# Designing a Minibinder Against a SpoVG Family Protein

The target was a SpoVG family protein from Oscillibacter, possibly one domain of it; the family is best known for small bacterial proteins that bind DNA. Everything said here about structure or binding was computed, and none of it was measured in a laboratory.

Target sequence: MNVMHEQINHLKFGTGTITAQDSSTVTVKFSKEYGSKKFLYPSAFKSYLALCDPSINERMSNELQLIQTLAETERIKRLAEEEKQHTLLEQKAASKKKAPVKKRLLKKSSTEKEETAAK

The binder was a 72-residue helical minibinder, and the first reference was this starting design.

Starting sequence: SSAIEALLKEIEKAIESGELDFDKLKDELKRRILKSKELRYEFMREVYRNPNFDASAIRFIERLMEEALKEQ

Predicted starting complex, target first:
């Protein structure tokens, strides 16, 4: 969604104009006191920035809602992947310590492999 | 770890203040986190767990990590 040259309101910095946009950031020029500041796009429009034009602001709100739904699914997937990697590192570290723990880890690894595949 | 918490707090502050500096944050990530594979893993885990980081923040941090790793 292109928001170049749109006016925005910021709770702290007041009214500003979008002077640059890329896929992940927008740059906003405020008054002389605050100057230019760079915010995350589109997430800044969720909390920090409000588009002055009501129709464009409504379109942004719809985009953010859709993006948030997709992002939540992606976050859950990423967390599952990181937990899997962390478990493997812990098992690897435990197997380096002493022989008595080794037998338990072998059984645990087989079970985890099957659970991961089912999902 | 306290290194992970400190850097995440710094990133949150930069996001809120509108003072995002990609190169500065990338260099901080390299110095504080990328010295250990375990810290790297834990850092990203904490990013994904942080309710204050939405999709845009996560993408920004993933770009920081990707670029920092290219320079290792």
């Amino acid at each position: 969604m292109n928001v170049m040259h749109e006016q925005i309101n910021h709770l702290k910095f007041g009214t500003g104009t979008i002077t640059a946009q890329d896929s992940s950031t927008v740059t906003v020029k405020f008054s002389k006191e605050y100057g230019s500041k760079k915010f995350l796009y589109p997430s800044a429009f969720k909390s920090y920035l409000a588009l002055c034009d009501p129709s464009i602001n409504e379109r942004m709100s719809n985009e953010l809602q859709l993006i948030q739904t997709l992002a939540e699914t992606e976050r859950i997937k990423r967390l599952a992947e990181e937990e899997k990697q962390h478990t493997l590192l812990e098992q690897k570290a435990a197997s380096k310590k002493k022989a008595p723990v080794k037998k338990r880890l072998l059984k645990k690894s087989s079970t985890e492999k099957e659970e991961t595949a089912a999902k | 770890s306290s290194a992970i918490e400190a850097l995440l707090k710094e990133i949150e502050k930069a996001i809120e203040s509108g003072e995002l500096d990609f190169d500065k944050l990338k260099d901080e990530l390299k110095r504080r986190i990328l010295k250990s594979k375990e810290l790297r893993y834990e850092f990203m885990r904490e990013v994904y767990r942080n309710p204050n980081f939405d999709a845009s923040a996560i993408r920004f941090i993933e770009r920081l990590m990707e670029e920092a790793l290219k320079e290792q």

The site had two parts. One was a strand running through the target's Lys37, Lys38, Phe39 and Leu40, with Ser43 just beyond it. The other was a long helix presenting Arg75, Arg78, Leu79, Glu82 and His86. It was therefore a mixed surface, with greasy patches set among strong charges of both signs.

The starting binder met the strand with the end of its first helix and the loop after it: Ile15 packed on Leu40, Gly18 paired backbone to backbone with Lys38, and Glu19 formed a salt bridge with Lys37. Its third and fourth helices covered the target's helix, with the binder's Tyr48 packed on Arg78, Leu79 and Glu82.

## 1. Glu10Ile/Glu12Gln/Asp54Pro

The first design changed two acidic residues in helix 1 and one in the loop before helix 4. The Glu10Ile/Glu12Gln/Asp54Pro variant looked, in the prediction, like a worse binder than the reference, which stayed as it was. In the reference, Glu10 and Glu12 had no steady contact with the target, and Asp54 only brushed Ser43, Lys46 and Arg75. The model did not settle on a reliable placement for the variant, so its contacts could not be compared. The old contacts don't explain the result, and the three substitutions can't be separated.

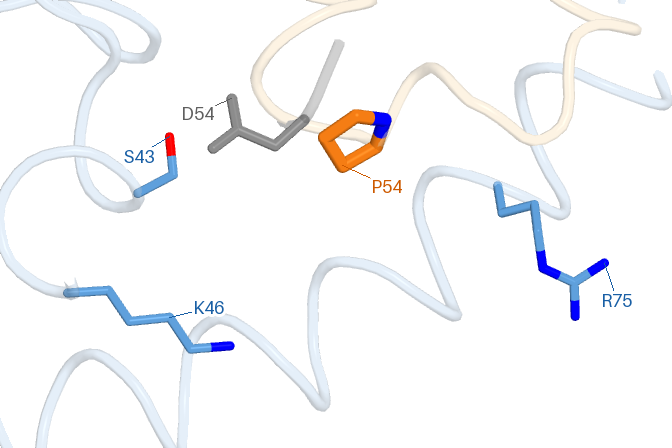
Close-up of Asp54Pro near the target's Ser43, Lys46 and Arg75, with the old side chain in gray, the new one in orange and the target's residues in blue. These views use one predicted model apiece and draw its polar contacts as dashes; only those that persist from model to model count as bonds in the text.

## 2. Gly18Met/Glu19Ala

The next design altered two neighbors in the loop after helix 1. According to the prediction, the Gly18Met/Glu19Ala variant bound the target worse than the reference, so neither substitution was kept. Gly18 had shared a backbone hydrogen bond with the target's Lys38, and Glu19 a salt bridge with its Lys37. No dependable pose emerged for the variant. One likely factor is charge: alanine has none, so it could not have replaced glutamate's salt bridge with the lysine. How much Gly18Met contributed is unknown.

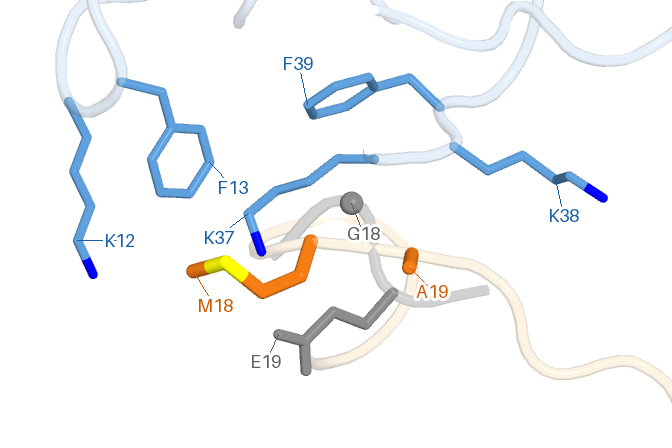
Close-up of Gly18Met/Glu19Ala, the variant laid onto the earlier design's pose, with the target's Lys12, Phe13, Lys37, Lys38 and Phe39.

## 3. Tyr48Val/Glu62Gln/Arg63Leu

This design changed Tyr48 in helix 3 together with Glu62 and Arg63 in helix 4. For the Tyr48Val/Glu62Gln/Arg63Leu variant, the predicted binding affinity declined, and the reference was unchanged. Tyr48 had packed on the target's Arg78, Leu79 and Glu82, while its backbone hydrogen-bonded to Arg75. Glu62 had formed a salt bridge with Arg78, and Arg63 a hydrogen bond with Ser24. The variant's pose was too uncertain to read. Valine is much smaller than tyrosine and has no ring, so lost packing may have contributed, though three changes were made at once.

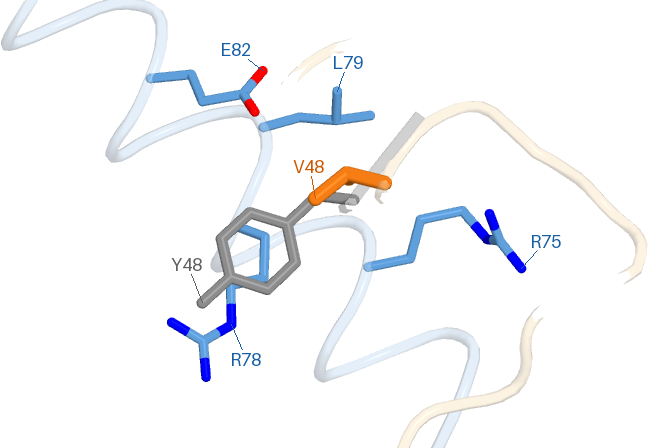
Close-up of Tyr48Val with the target's Arg75, Arg78, Leu79 and Glu82.

## 4. Lys37Arg/Met65Arg

Here two arginines were introduced, one in helix 3 and one in helix 4. The Lys37Arg/Met65Arg variant looked, by prediction, like a better binder than the reference, and it became the new reference. Neither original residue had a steady contact. The binder's new Arg37 packed on the target's Leu89, while Arg65 just grazed Glu82. Elsewhere, Met44 now packed on Glu82 and Ala55 on Ala71. The positive charge of Arg65 probably suited a spot near an acidic residue, but the gain belongs to the pair.

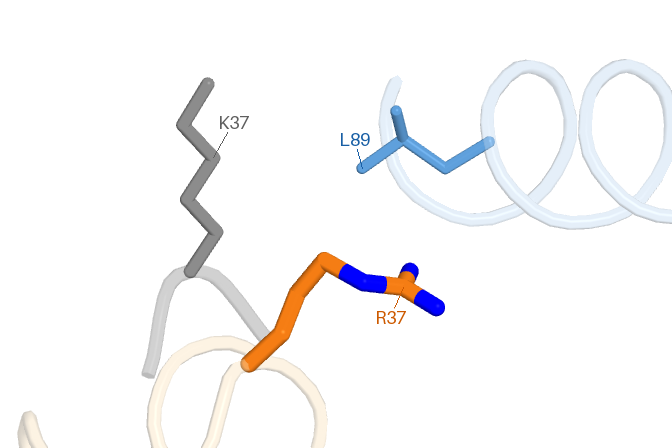
Close-up of Lys37Arg with the target's Leu89.

## 5. Tyr48Phe/Phe53Ile/Ala55Gly

This design revisited Tyr48 and also changed Phe53 and Ala55, near the start of helix 4. According to the prediction, the Tyr48Phe/Phe53Ile/Ala55Gly variant bound the target worse than the reference, which was retained. Phe48 still packed on Arg78 and Glu82 but lost Leu79, along with the backbone hydrogen bond to Arg75. Ile53 kept its own backbone hydrogen bond to Arg75. Residue 55 went from packing on Ala71 to hardly meeting it, plausibly because glycine has no side chain to offer. The share of each change is unresolved.

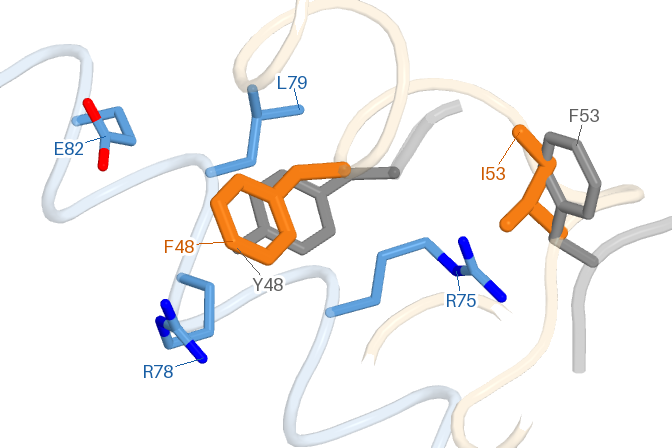
Close-up of Tyr48Phe/Phe53Ile with the target's Arg75, Arg78, Leu79 and Glu82.

## 6. Leu20Tyr/Arg37Asp

The next design put a tyrosine in the loop facing the strand and an aspartate at position 37. For the Leu20Tyr/Arg37Asp variant, the affinity was predicted to decline, and the reference did not change. Leu20 had packed on the target's Lys38, Phe39 and Leu40; Tyr20 only skimmed Lys38. Asp37 still packed on Leu89. The variant gained a salt bridge between Arg65 and Glu82, but lost Gly18's backbone pairing with Lys38 and Arg63's hydrogen bond with Ser24. The bulkier, more polar tyrosine may have suited the greasy strand less well than leucine.

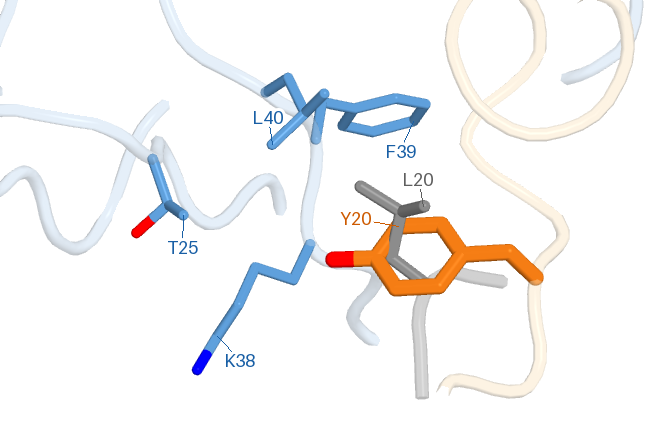
Close-up of Leu20Tyr with the target's Thr25, Lys38, Phe39 and Leu40.

## 7. Glu16Ala

This was a single substitution near the end of helix 1. The Glu16Ala variant looked like a worse binder than the reference in the prediction, so Glu16 stayed. In the reference it had packed on the target's Tyr48, not to be confused with the binder's own Tyr48. Ala16 made only slight contact there. Alanine's smaller side chain probably gave the target's ring less to pack against, at least with these surroundings.

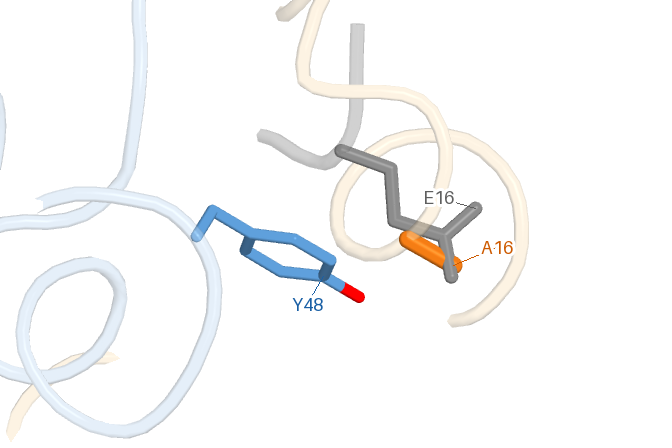
Close-up of Glu16Ala with the target's Tyr48.

## 8. Ser56Gln

Another single substitution followed, in helix 4. According to the prediction, the Ser56Gln variant bound the target better than the reference, and it was carried forward. Ser56 had packed on Leu40, and its side chain had hydrogen-bonded to the target's backbone at Tyr41 and Ser43. Gln56 kept both hydrogen bonds, added one to Ser43 itself and packed on that residue. The packing on Leu40 was lost, as was Arg63's hydrogen bond with Ser24. Glutamine's longer polar side chain probably suited this hydrogen-bonding spot.

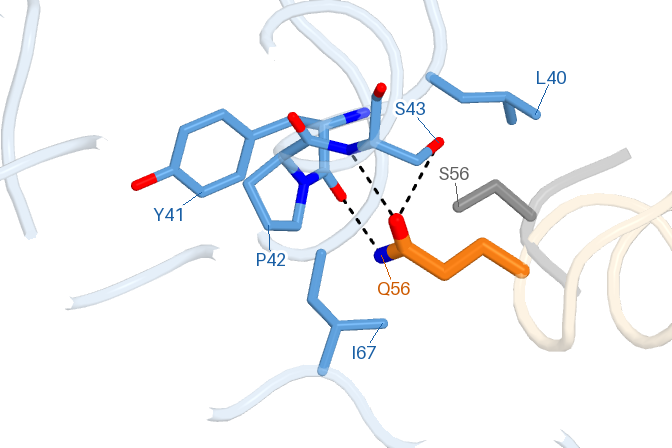
Close-up of Ser56Gln with the target's Leu40, Tyr41, Pro42, Ser43 and Ile67.

## 9. Ser17Asp/Phe53Leu/Ala55Leu

This design combined an acidic residue in helix 1 with leucines at positions 53 and 55. For the Ser17Asp/Phe53Leu/Ala55Leu variant, the predicted affinity improved, and all three substitutions entered the reference. Ser17 had made only light contact; Asp17 formed a salt bridge with the target's Lys12 and packed on Phe13. Leu53 kept the backbone hydrogen bond to Arg75. Leu55 packed on Ala71, Glu74 and Arg78, where alanine had only brushed neighboring residues. Glu16's backbone also gained a hydrogen bond to His10, although the binder's Lys13 now sat close to Lys12, a like charge. Asp17's charge opposite Lys12 is a plausible contributor, but the trio was not separated.

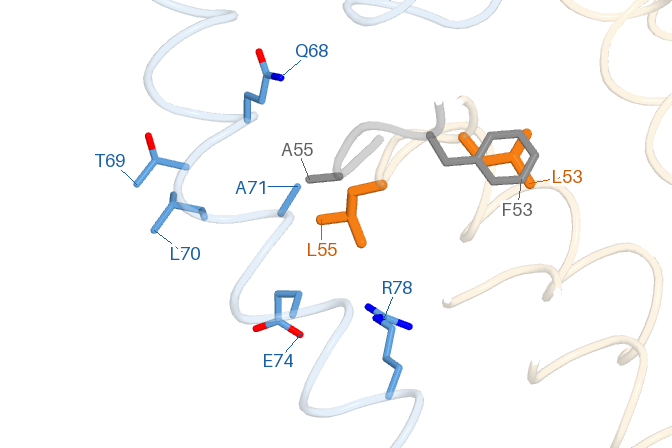
Close-up of Ala55Leu/Phe53Leu with the target's Gln68, Thr69, Leu70, Ala71, Glu74 and Arg78.

## 10. Glu16Ala/Asn52Ser/Asp54Pro

Two earlier substitutions returned here, joined by Asn52Ser in the loop before helix 4. The Glu16Ala/Asn52Ser/Asp54Pro variant looked like a better binder than the reference, again by prediction, and replaced it. This time Ala16 kept both its packing on the target's Tyr48 and its backbone hydrogen bond to His10. Residue 52 had no steady contact before or after. Pro54 packed on Ser43 but gave up aspartate's hydrogen bond there and its salt bridge with Lys46. Ile15 gained packing on the target's Tyr48, and Arg49 on Leu79. These mixed contacts don't clearly account for the gain, and no one substitution can claim it.

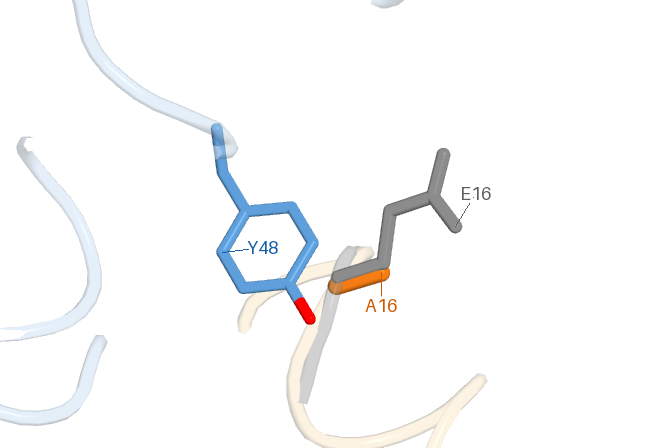
Close-up of Glu16Ala with the target's Tyr48.

## 11. Ile15Met/Tyr48Trp/Leu55Glu

This design changed three contacting residues, in helices 1, 3 and 4. According to the prediction, the Ile15Met/Tyr48Trp/Leu55Glu variant bound the target far worse than the reference, which was kept. Met15 held Leu40 but lost the target's Tyr48. Trp48 packed only on Arg78, losing Leu79 and Glu82. Glu55 lost leucine's packing on Glu74 and barely reached Ala71. Tyr41 and Met44 also lost packing, on Glu83 and Glu82. Putting a negative charge near Glu74 may have hurt, but the damage was spread over all three positions.

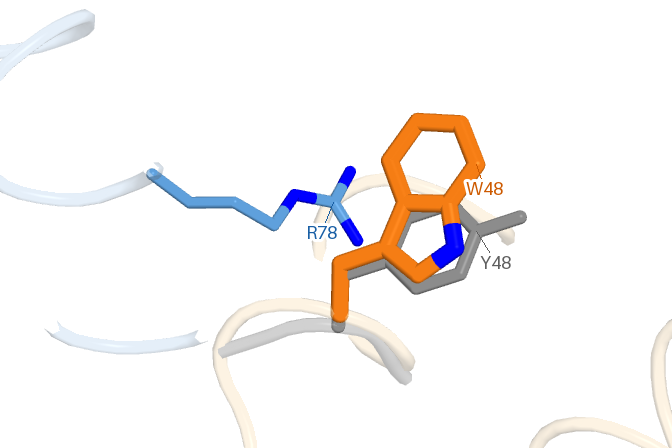
Close-up of Tyr48Trp, the old binder laid onto the new pose, with the target's Arg78.

## 12. Phe22Asp/Arg59Leu

The next design changed Phe22 in helix 2 and Arg59 in helix 4. For the Phe22Asp/Arg59Leu variant, the affinity was predicted to decline, so the reference stood. Residue 22 had no steady target contact in either version. Arg59 had sat near the target's Arg78, a like charge, and Leu59 only touched it lightly. The variant even gained a salt bridge between Asp21 and Lys38, and packing by Gln56 on Leu40 and Tyr41, while Phe60 lost Leu40. Relieving a like-charge pair might have been expected to help, so the contacts don't explain this result.

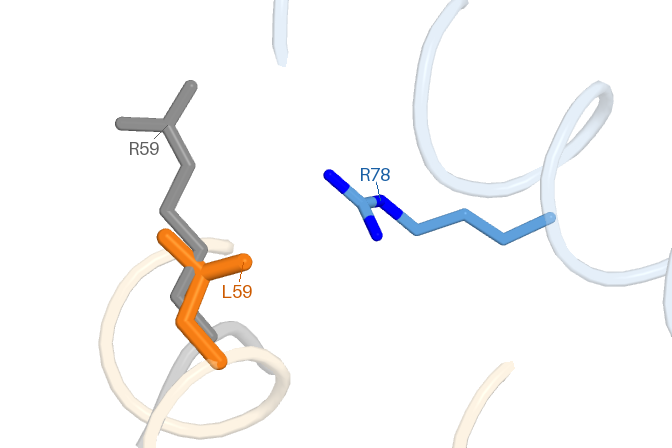
Close-up of Arg59Leu with the target's Arg78.

## 13. Glu19Asp/Phe60Tyr

This design made two conservative changes, in the loop after helix 1 and in helix 4. The Glu19Asp/Phe60Tyr variant looked, in the prediction, like neither a better nor a worse binder than the reference, which was left in place. Asp19 kept the salt bridge with the target's Lys37, and Tyr60 kept the packing on Leu40. The likely reason is that the first change preserved the negative charge and the second the aromatic ring.

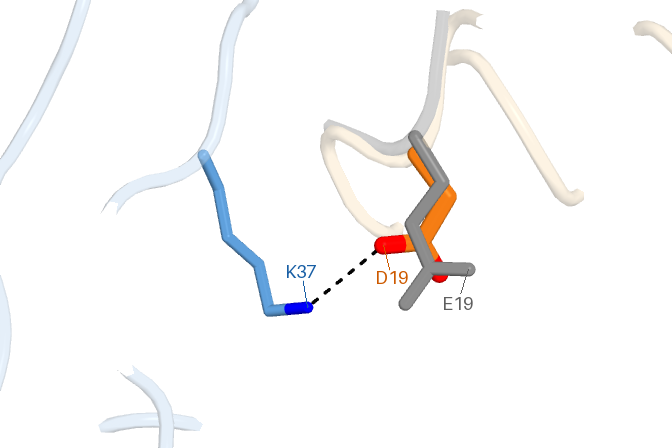
Close-up of Glu19Asp with the target's Lys37.

## 14. Asp17Gln/Tyr41Leu

Here Asp17 in helix 1 and Tyr41 in helix 3 were replaced together. According to the prediction, the Asp17Gln/Tyr41Leu variant bound the target much worse than the reference, and neither substitution was adopted. Gln17 lost the salt bridge with Lys12 and made only faint contacts. Tyr41 had packed on Glu82, Glu83 and His86 and hydrogen-bonded to Glu83; Leu41 merely grazed Glu82 and Leu89. Arg45 gained a salt bridge with Glu83, but Arg65 lost its own with Glu82. Leucine has no polar group to replace tyrosine's hydrogen bond, which may be part of the loss.

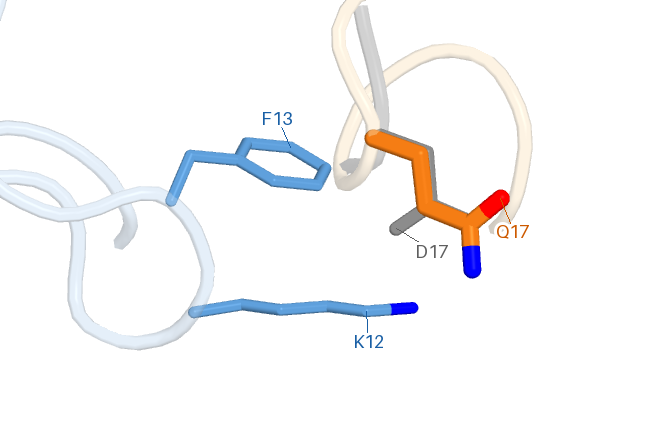
Close-up of Asp17Gln with the target's Lys12 and Phe13.

## 15. Leu53Asp

This single substitution put a charge in the loop before helix 4. For the Leu53Asp variant, the binding affinity was predicted to decline sharply, and Leu53 remained. Its one listed contact was a backbone hydrogen bond to the target's Arg75, a bond that had also been present with phenylalanine or isoleucine at this position. With aspartate, no trustworthy pose was found. Swapping a greasy side chain for a charged one is the obvious suspect, though the contacts alone don't show why it cost so much.

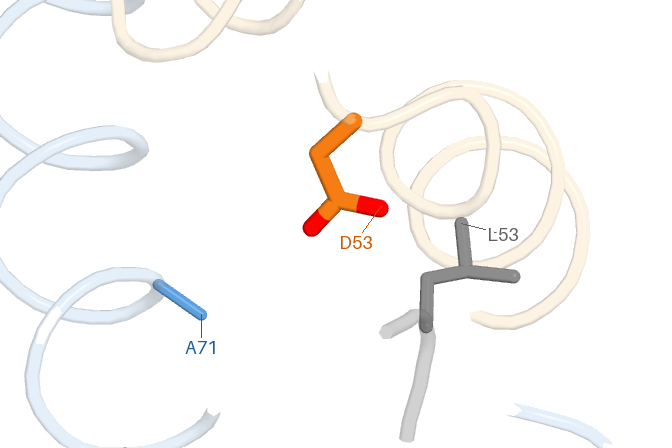
Close-up of Leu53Asp, the variant laid onto the earlier design's pose, with the target's Ala71.

## 16. Met44Leu/Asn50Glu

This design changed Met44 in helix 3 and Asn50 in the loop that follows it. The Met44Leu/Asn50Glu variant looked, by prediction, like a far worse binder than the reference, which again stayed. Leu44 still packed on the target's Glu82. Glu50 gained a backbone hydrogen bond to Arg75, and Arg49 a salt bridge with Glu83, while Arg65 lost its salt bridge with Glu82. With gains at least matching losses, the contacts don't explain so large a drop.

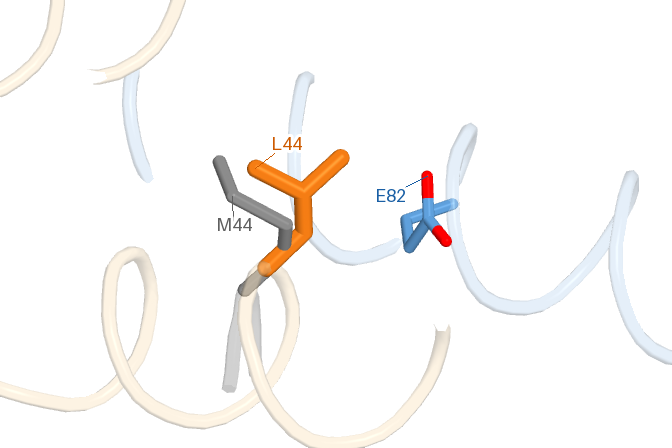
Close-up of Met44Leu with the target's Glu82.

## The best design

The best design was the reference set by Glu16Ala/Asn52Ser/Asp54Pro, which also carried the substitutions kept earlier: Lys37Arg, Met65Arg, Ser56Gln, Ser17Asp, Phe53Leu and Ala55Leu. It was predicted to bind far better than the starting design.

Best sequence: SSAIEALLKEIEKAIADGELDFDKLKDELKRRILKSRELRYEFMREVYRNPSLPLQAIRFIERLREEALKEQ

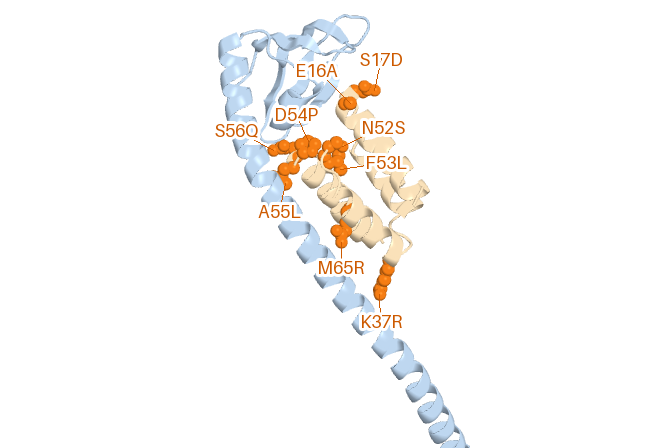
The whole final complex, with the target in pale blue, the binder in pale orange and the side chains that differ from the start as orange spheres.

## What this target wants from a binder

Along the strand, the predictions favored acidic side chains opposite the target's lysines. At position 19, glutamate and aspartate served equally well for Lys37, while alanine appeared in a losing pair. Aspartate at 17 met Lys12. Between them, Gly18 paired with Lys38 in the best design. Greasy residues suited Leu40: Ile15, Leu20 and an aromatic ring at 60.

Facing the target's helix, Tyr48 was the safest choice. Valine, phenylalanine and tryptophan all appeared in losing designs, though never alone. Tyr41 also looked valuable beside Glu82, Glu83 and His86, and Arg65 could pair with Glu82. Near the start of helix 4, position 55 favored leucine over glycine or glutamate, with the same caution about grouped changes. Position 56 favored glutamine, with its hydrogen bonds around Ser43.

The clearest thing to avoid was a charge at position 53, where aspartate alone was predicted to be very costly. Context mattered too: Glu16Ala lost by itself yet belonged to a later winning group, and Asp54Pro appeared in both a losing and a winning one. A substitution that fails in one background may deserve another try in a better one.